Substitutions in a minibinder against a FimD/PapC C-terminal domain

The target was a Pseudomonas protein containing a FimD/PapC C-terminal domain, and the sequence used may represent a single domain. Its binding site consisted mainly of strands, bordered by loops.

Target sequence: MRAEFNTRIGVRALVTLLQPDGNPVPFGSSVERADGKGGSIVGDDGQVYLAGLPPTGDLAVRWGAGTRQACRARYQLPTNSGKTVSYVNAECQ

Starting binder, a helical design of 90 residues: RKFFLSLSAKELRAFLKEEAKKYKKLLKEKGLEVISDFEALEAVAFLLLAQFSSSSDMEKFIKKIKKAGGKEYKEIAKELEEFVKIRKSQ

Here is the predicted structure of the unmutated complex.
Amino acid sequence: MRAEFNTRIGVRALVTLLQPDGNPVPFGSSVERADGKGGSIVGDDGQVYLAGLPPTGDLAVRWGAGTRQACRARYQLPTNSGKTVSYVNAECQ
Amino acid sequence: RKFFLSLSAKELRAFLKEEAKKYKKLLKEKGLEVISDFEALEAVAFLLLAQFSSSSDMEKFIKKIKKAGGKEYKEIAKELEEFVKIRKSQ
Repeated sequence: MRAEFNTRIGVRALVTLLQPDGNPVPFGSSVERADGKGGSIVGDDGQVYLAGLPPTGDLAVRWGAGTRQACRARYQLPTNSGKTVSYVNAECQ
Repeated sequence: RKFFLSLSAKELRAFLKEEAKKYKKLLKEKGLEVISDFEALEAVAFLLLAQFSSSSDMEKFIKKIKKAGGKEYKEIAKELEEFVKIRKSQ
């Protein structure tokens, strides 16, 4: 089998999305980058994997149709990482 | 729930492929941008790695992914190793 090993520009990150009360964003929530360059699905404990991230950005998160079933998170990757991978928390409100 | 550490390398390969298929389906169902098979496999592997609390278990998981074989799994293992190194330095 031939897989495409795309080199990604930007950082891969595991982002933990926490609501203001400290509870994680629900499993299965959709996440969209505000810059329109991709989406992802939240796994356990509010964790979402994202690739090709700029150093800072906004994420639109949704787990239902209502306004209380959505939140927005701003993330900031470590500036000195120089690495292709990061682990960060972001409050989603 | 780290049952997937008890899987053989062959069983883990099959499990990861199924999880990646489910992940791609879920993206489509939610109207999100569909990604390649490799990107889905990568995402699932990272999300599973994130469930471990110890670097020892993370390293066992990565070793099993390497053993699963194939170029894509070796590439993913390299990425996971890099992540573990960064977690240890933080």

Initially, binder helix 1 lay against target Ser40 and Ile41, helix 2 crossed target Tyr49 and Leu14, and helix 4 reached target Arg12, Val85 and Tyr87. All structures were computed, and every effect came from comparing predicted interfaces rather than from measurement. Each mutant was built from and compared with the best design so far, called the reference.

1. For K17Y with R87K, the prediction was essentially no change in binding. Binder position 17, in helix 1, made no lasting target contact with either side chain. In helix 4, Arg87 had rested against target Tyr87, which the shorter lysine only grazed, suggesting that this contact mattered little.

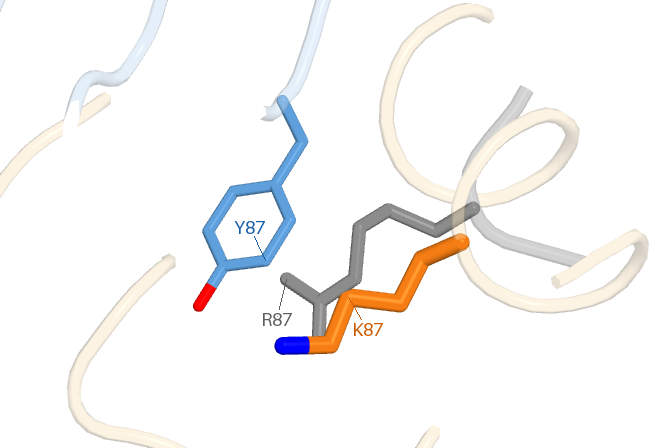
R87K beside target Tyr87, with the old side chain gray, the new one orange and target residues blue. In every panel, a dashed line is a polar contact in that particular model; a bond that most other predictions lack is treated as absent in the text.

2. E39D with I86E left predicted binding about the same. Shortening binder Glu39 in helix 2 removed its salt bridge to target Arg8. Binder Glu86, in helix 4, gave up isoleucine's contacts with target Lys83 and Val85. Both losses appeared tolerable, perhaps offset by new packing nearby.

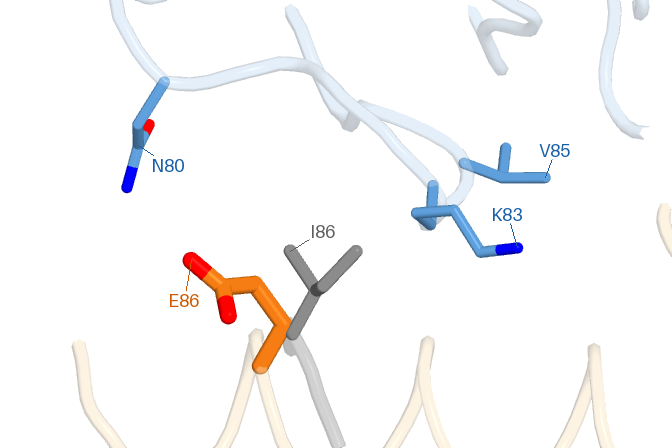
I86E with target Asn80, Lys83 and Val85.

3. The mutant carrying L26Y and E72K was predicted to bind more weakly than the reference. Binder Tyr26 kept leucine's contact with target Ile41 and added Gly28, but its helix 1 neighbors Tyr23 and Lys30 lost hydrogen bonds to the target backbone. Binder Lys72, in helix 4, merely brushed target Phe5. Neither substitution could be singled out.

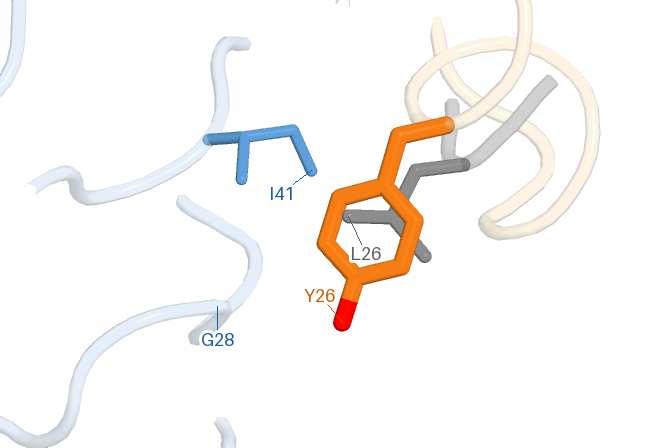
L26Y with target Gly28 and Ile41.

4. The predicted result of A50L with E79N was much weaker binding. Neutral Asn79 in binder helix 4 could not preserve glutamate's salt bridge to target Arg12. Binder Leu50 met target Leu14 as alanine had, but nearby binder Leu47 lost target Val48 and Tyr49. Lost charge pairing, crowding under helix 2, or both may have been responsible.

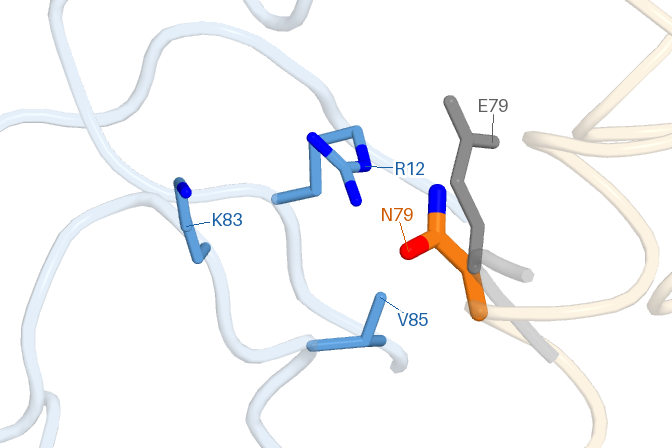
E79N with target Arg12, Lys83 and Val85.

5. L32F with E42Y greatly weakened predicted binding. In the binder loop after helix 1, Phe32 extended leucine's contacts with target Ser30 and Glu32 to Gly39, Ser40 and Ile41. Binder Tyr42 hydrogen-bonded to target Arg12, but lacked glutamate's salt bridge to it and hydrogen bond to target Tyr49. The binder also shifted, and its wider loop contact evidently did not compensate.

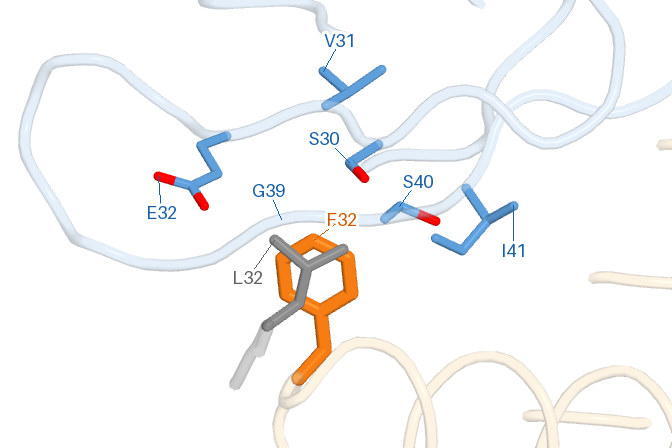
L32F with target Ser30, Glu32, Gly39, Ser40 and Ile41.

6. With L26Y and K30S, the binder was expected to bind about as strongly as the reference. Its Tyr26 still met target Ile41, while the short Ser30 lost lysine's hydrogen bond to the backbone of target Gly28. Binder Tyr23 lost target Ile41, as in mutant 3, so neither that loss nor Tyr26 was necessarily harmful.

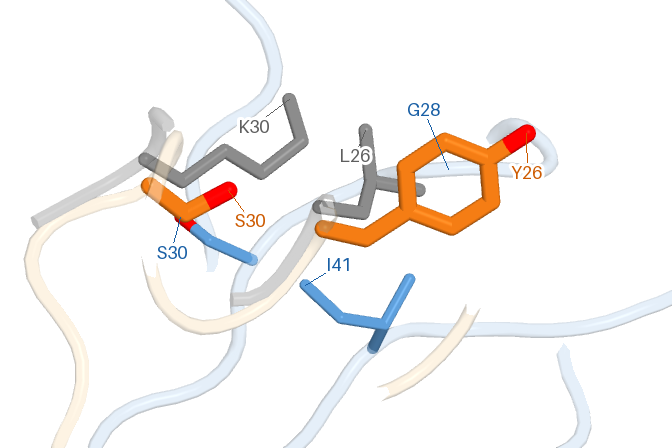
K30S and L26Y with target Gly28, Ser30 and Ile41.

7. For E39S with A50T, the prediction was far poorer binding. Binder Ser39 lost the salt bridge to target Arg8, a loss tolerated in mutant 2. Branched Thr50 touched target Gln47 as well as Leu14, and binder Leu47 again lost target Val48 and Tyr49. The resemblance to mutant 4 suggested that bulk at binder position 50 disturbed the seating of helix 2.

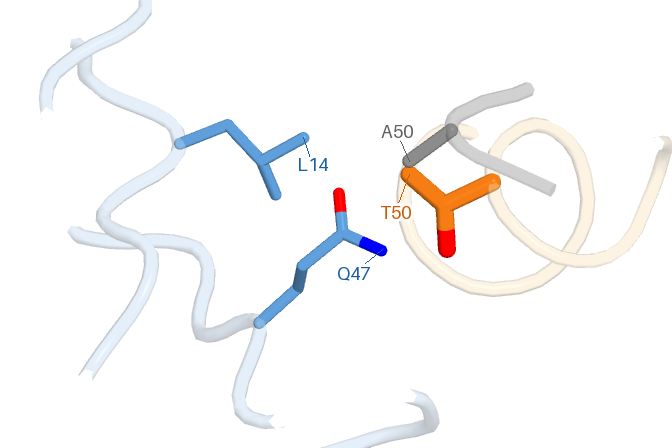
A50T with target Leu14 and Gln47.

8. L32F with E42L weakened predicted binding. Binder Phe32 lay against target Glu32, Gly39 and Ser40, while helix 1 lost contacts with target Ile41. Nonpolar Leu42 touched target Arg12 but could not form glutamate's polar bonds to Arg12 and Tyr49. Binder Glu39 took these over, possibly explaining the smaller decline than in mutant 5. Because both mutants contained Phe32, its effect remained entangled with the loss of Glu42.

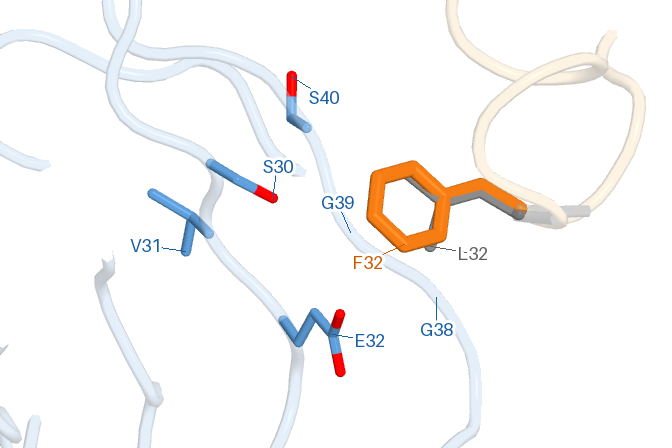
L32F, with the old binder overlaid on the new pose, beside target Ser30, Glu32, Gly39 and Ser40.

9. The F38Y and K71R mutant roughly matched the reference in predicted binding. In binder helix 2, Tyr38 reached target Glu4 and Phe5, where phenylalanine had made no stable contact, and binder Arg71 skimmed Phe5. These additions near the target's N-terminus brought no evident gain.

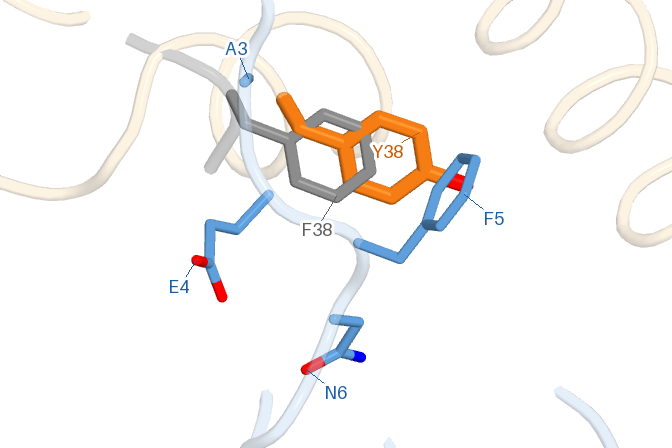
F38Y with target Ala3, Glu4, Phe5 and Asn6.

10. The computed outcome of F38S with A50R was much weaker binding. No reliable binding arrangement emerged, so contacts could not explain it. Binder Phe38 had made no stable target contact, whereas Ala50 had adjoined target Leu14. A long, charged arginine plausibly fitted poorly there, although serine's contribution was unknown.

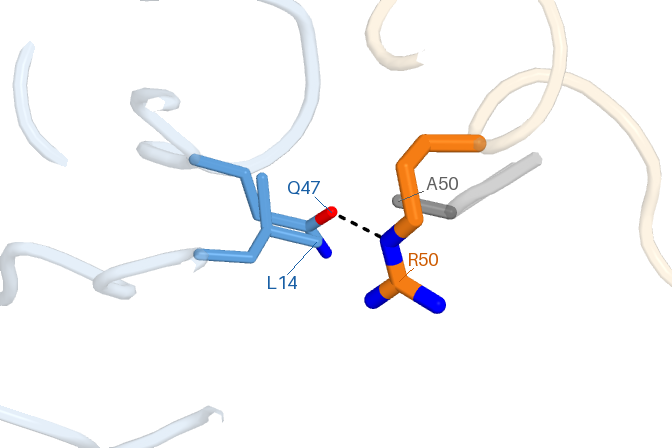
A50R with target Leu14 and Gln47.

11. A50G with E79D strengthened predicted binding, and the mutant became the reference. Binder Asp79, though shorter than glutamate, kept the salt bridge to target Arg12. Binder Gly50 only grazed target Leu14 and Gln47, while binder Gln51 gained packing against target Asp44. Removing the methyl group may have let helix 2 settle closer, consistent with the declines seen with larger residues, but the substitutions were not tested separately.

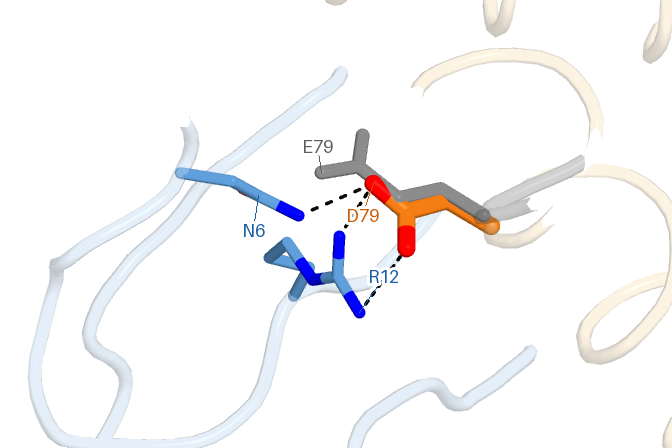
E79D with target Asn6 and Arg12.

12. Adding E33P and L49I gave a binder expected to bind more strongly still, and it became the reference. Its loop residue Pro33 nestled against target Gly38, which glutamate had scarcely reached. Binder position 49 remained out of contact, but the adjacent Gly50 gained a backbone hydrogen bond to target Gln47. Proline may have stiffened the loop, and isoleucine may have adjusted helix 2.

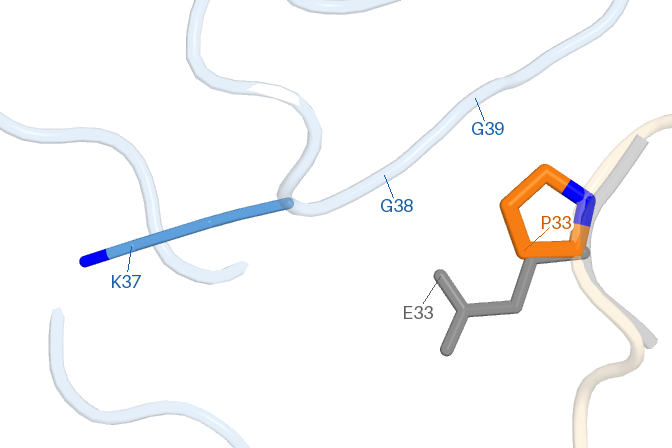
E33P with target Lys37, Gly38 and Gly39.

13. For L27M with A68I, the prediction was little change in binding. Binder Met27, in helix 1, kept leucine's contact with target Ile41 but lost Ser40, while position 68 in helix 3 stayed clear of the target. One nonpolar side chain apparently served as well as another beside Ile41.

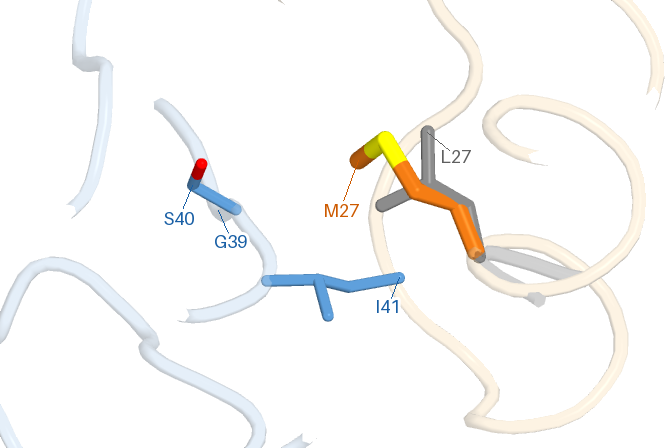
L27M with target Gly39, Ser40 and Ile41.

14. Y23M with K71P left predicted binding essentially unchanged. Lacking tyrosine's hydroxyl, binder Met23 lost the hydrogen bond to target Ser40 and only brushed Ile41. Binder position 71 made no lasting contact before or after. The Ser40 bond therefore seemed dispensable.

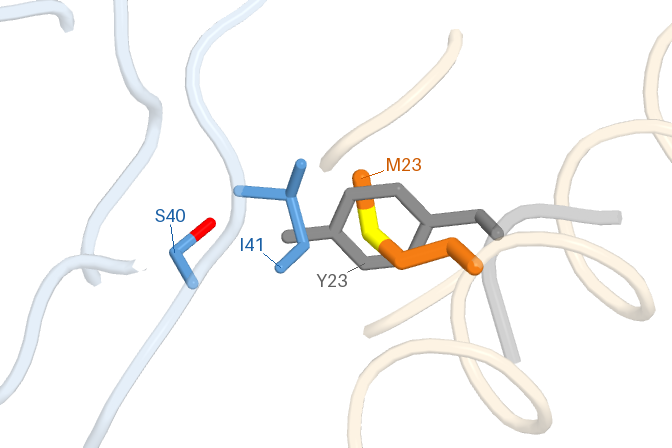
Y23M with target Ser40 and Ile41.

15. The Y23N and F46W mutant was predicted to bind far more weakly than the reference. Binder Asn23 lost the Ser40 bond, as Met23 had. Binder Trp46 retained phenylalanine's contacts with target Tyr49 and Val85, but binder Gly50 lost its bond to target Gln47 and binder Phe83 lost target Leu14. The larger ring may have crowded the center of the interface, although asparagine could have contributed.

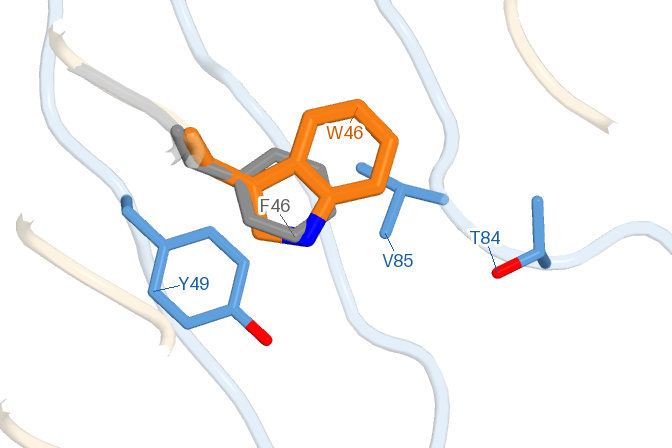
F46W with target Tyr49, Thr84 and Val85.

16. With L27M and I65V, binding was expected to stay about the same. Binder Met27 this time touched target Gly39 as well as Ser40 and Ile41, while position 65 in helix 3 remained out of contact. As in mutant 13, methionine offered no apparent advantage.

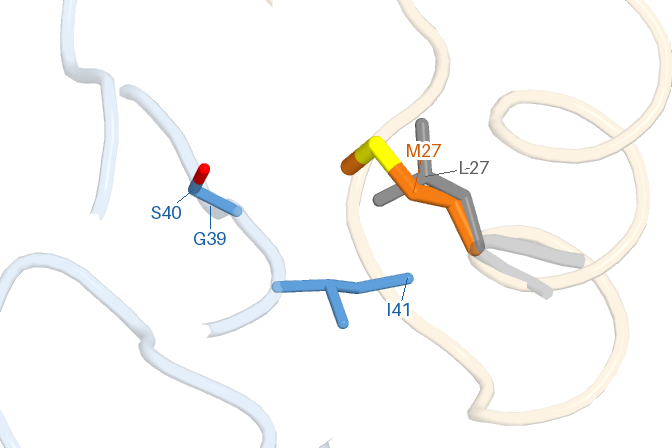
L27M with target Gly39, Ser40 and Ile41.

17. E75K with I86A weakened predicted binding. In binder helix 4, Lys75 placed a positive charge near target Arg12, where glutamate had made no stable contact. Binder Ala86 lost most of isoleucine's contact with target Lys83 and Val85. Since mutant 2 had tolerated a similar loss, repulsion was the more plausible cause, though it was not isolated.

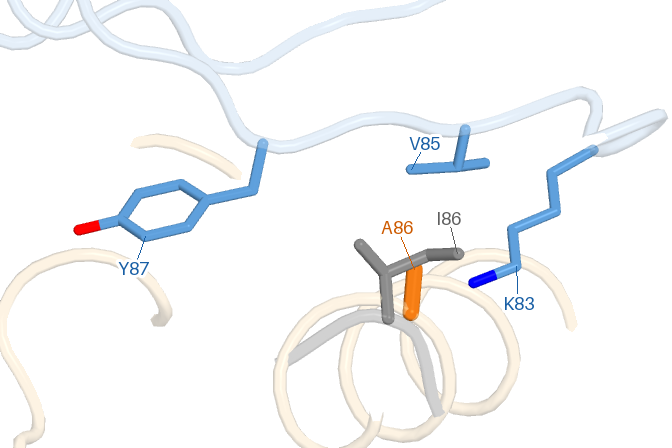
I86A with target Lys83, Val85 and Tyr87.

The best design was mutant 12, which carried E33P, L49I, A50G and E79D. Its interface was modelled with confidence, and it was predicted to bind far better than the starting binder.

Final sequence: RKFFLSLSAKELRAFLKEEAKKYKKLLKEKGLPVISDFEALEAVAFLLIGQFSSSSDMEKFIKKIKKAGGKEYKEIAKDLEEFVKIRKSQ

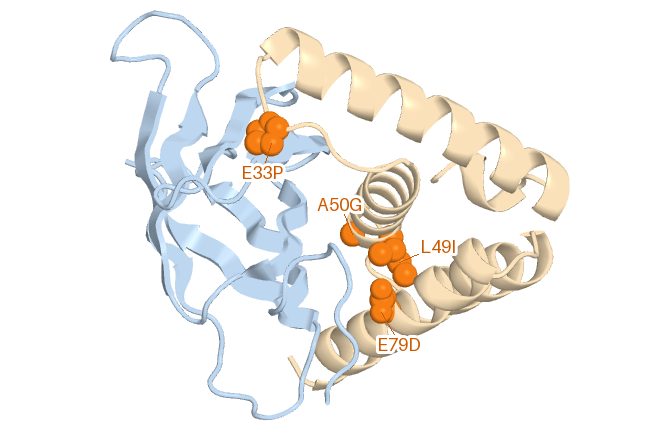
The final complex, with the target pale blue, the binder pale orange and side chains that differ from the start as orange spheres.

Although the substitutions always came in pairs, the predictions favored a consistent pattern. Target Arg12 was best served by acidic binder residues, Glu42 and Asp79, with no lysine nearby at position 75. Binder Phe46 and Phe83 covered the nonpolar surface formed by target Leu14, Tyr49, Val85 and Tyr87, and tryptophan at position 46 appeared too large. Beside target Leu14 and Gln47, the predictions favored glycine at binder position 50 and disfavored leucine, threonine and arginine. In the binder loop they favored Pro33 against target Gly38 and leucine over phenylalanine at position 32. Nonpolar binder residues at 26 and 27 covered target Ile41 with some latitude, while extra contacts at the margins offered little predicted benefit.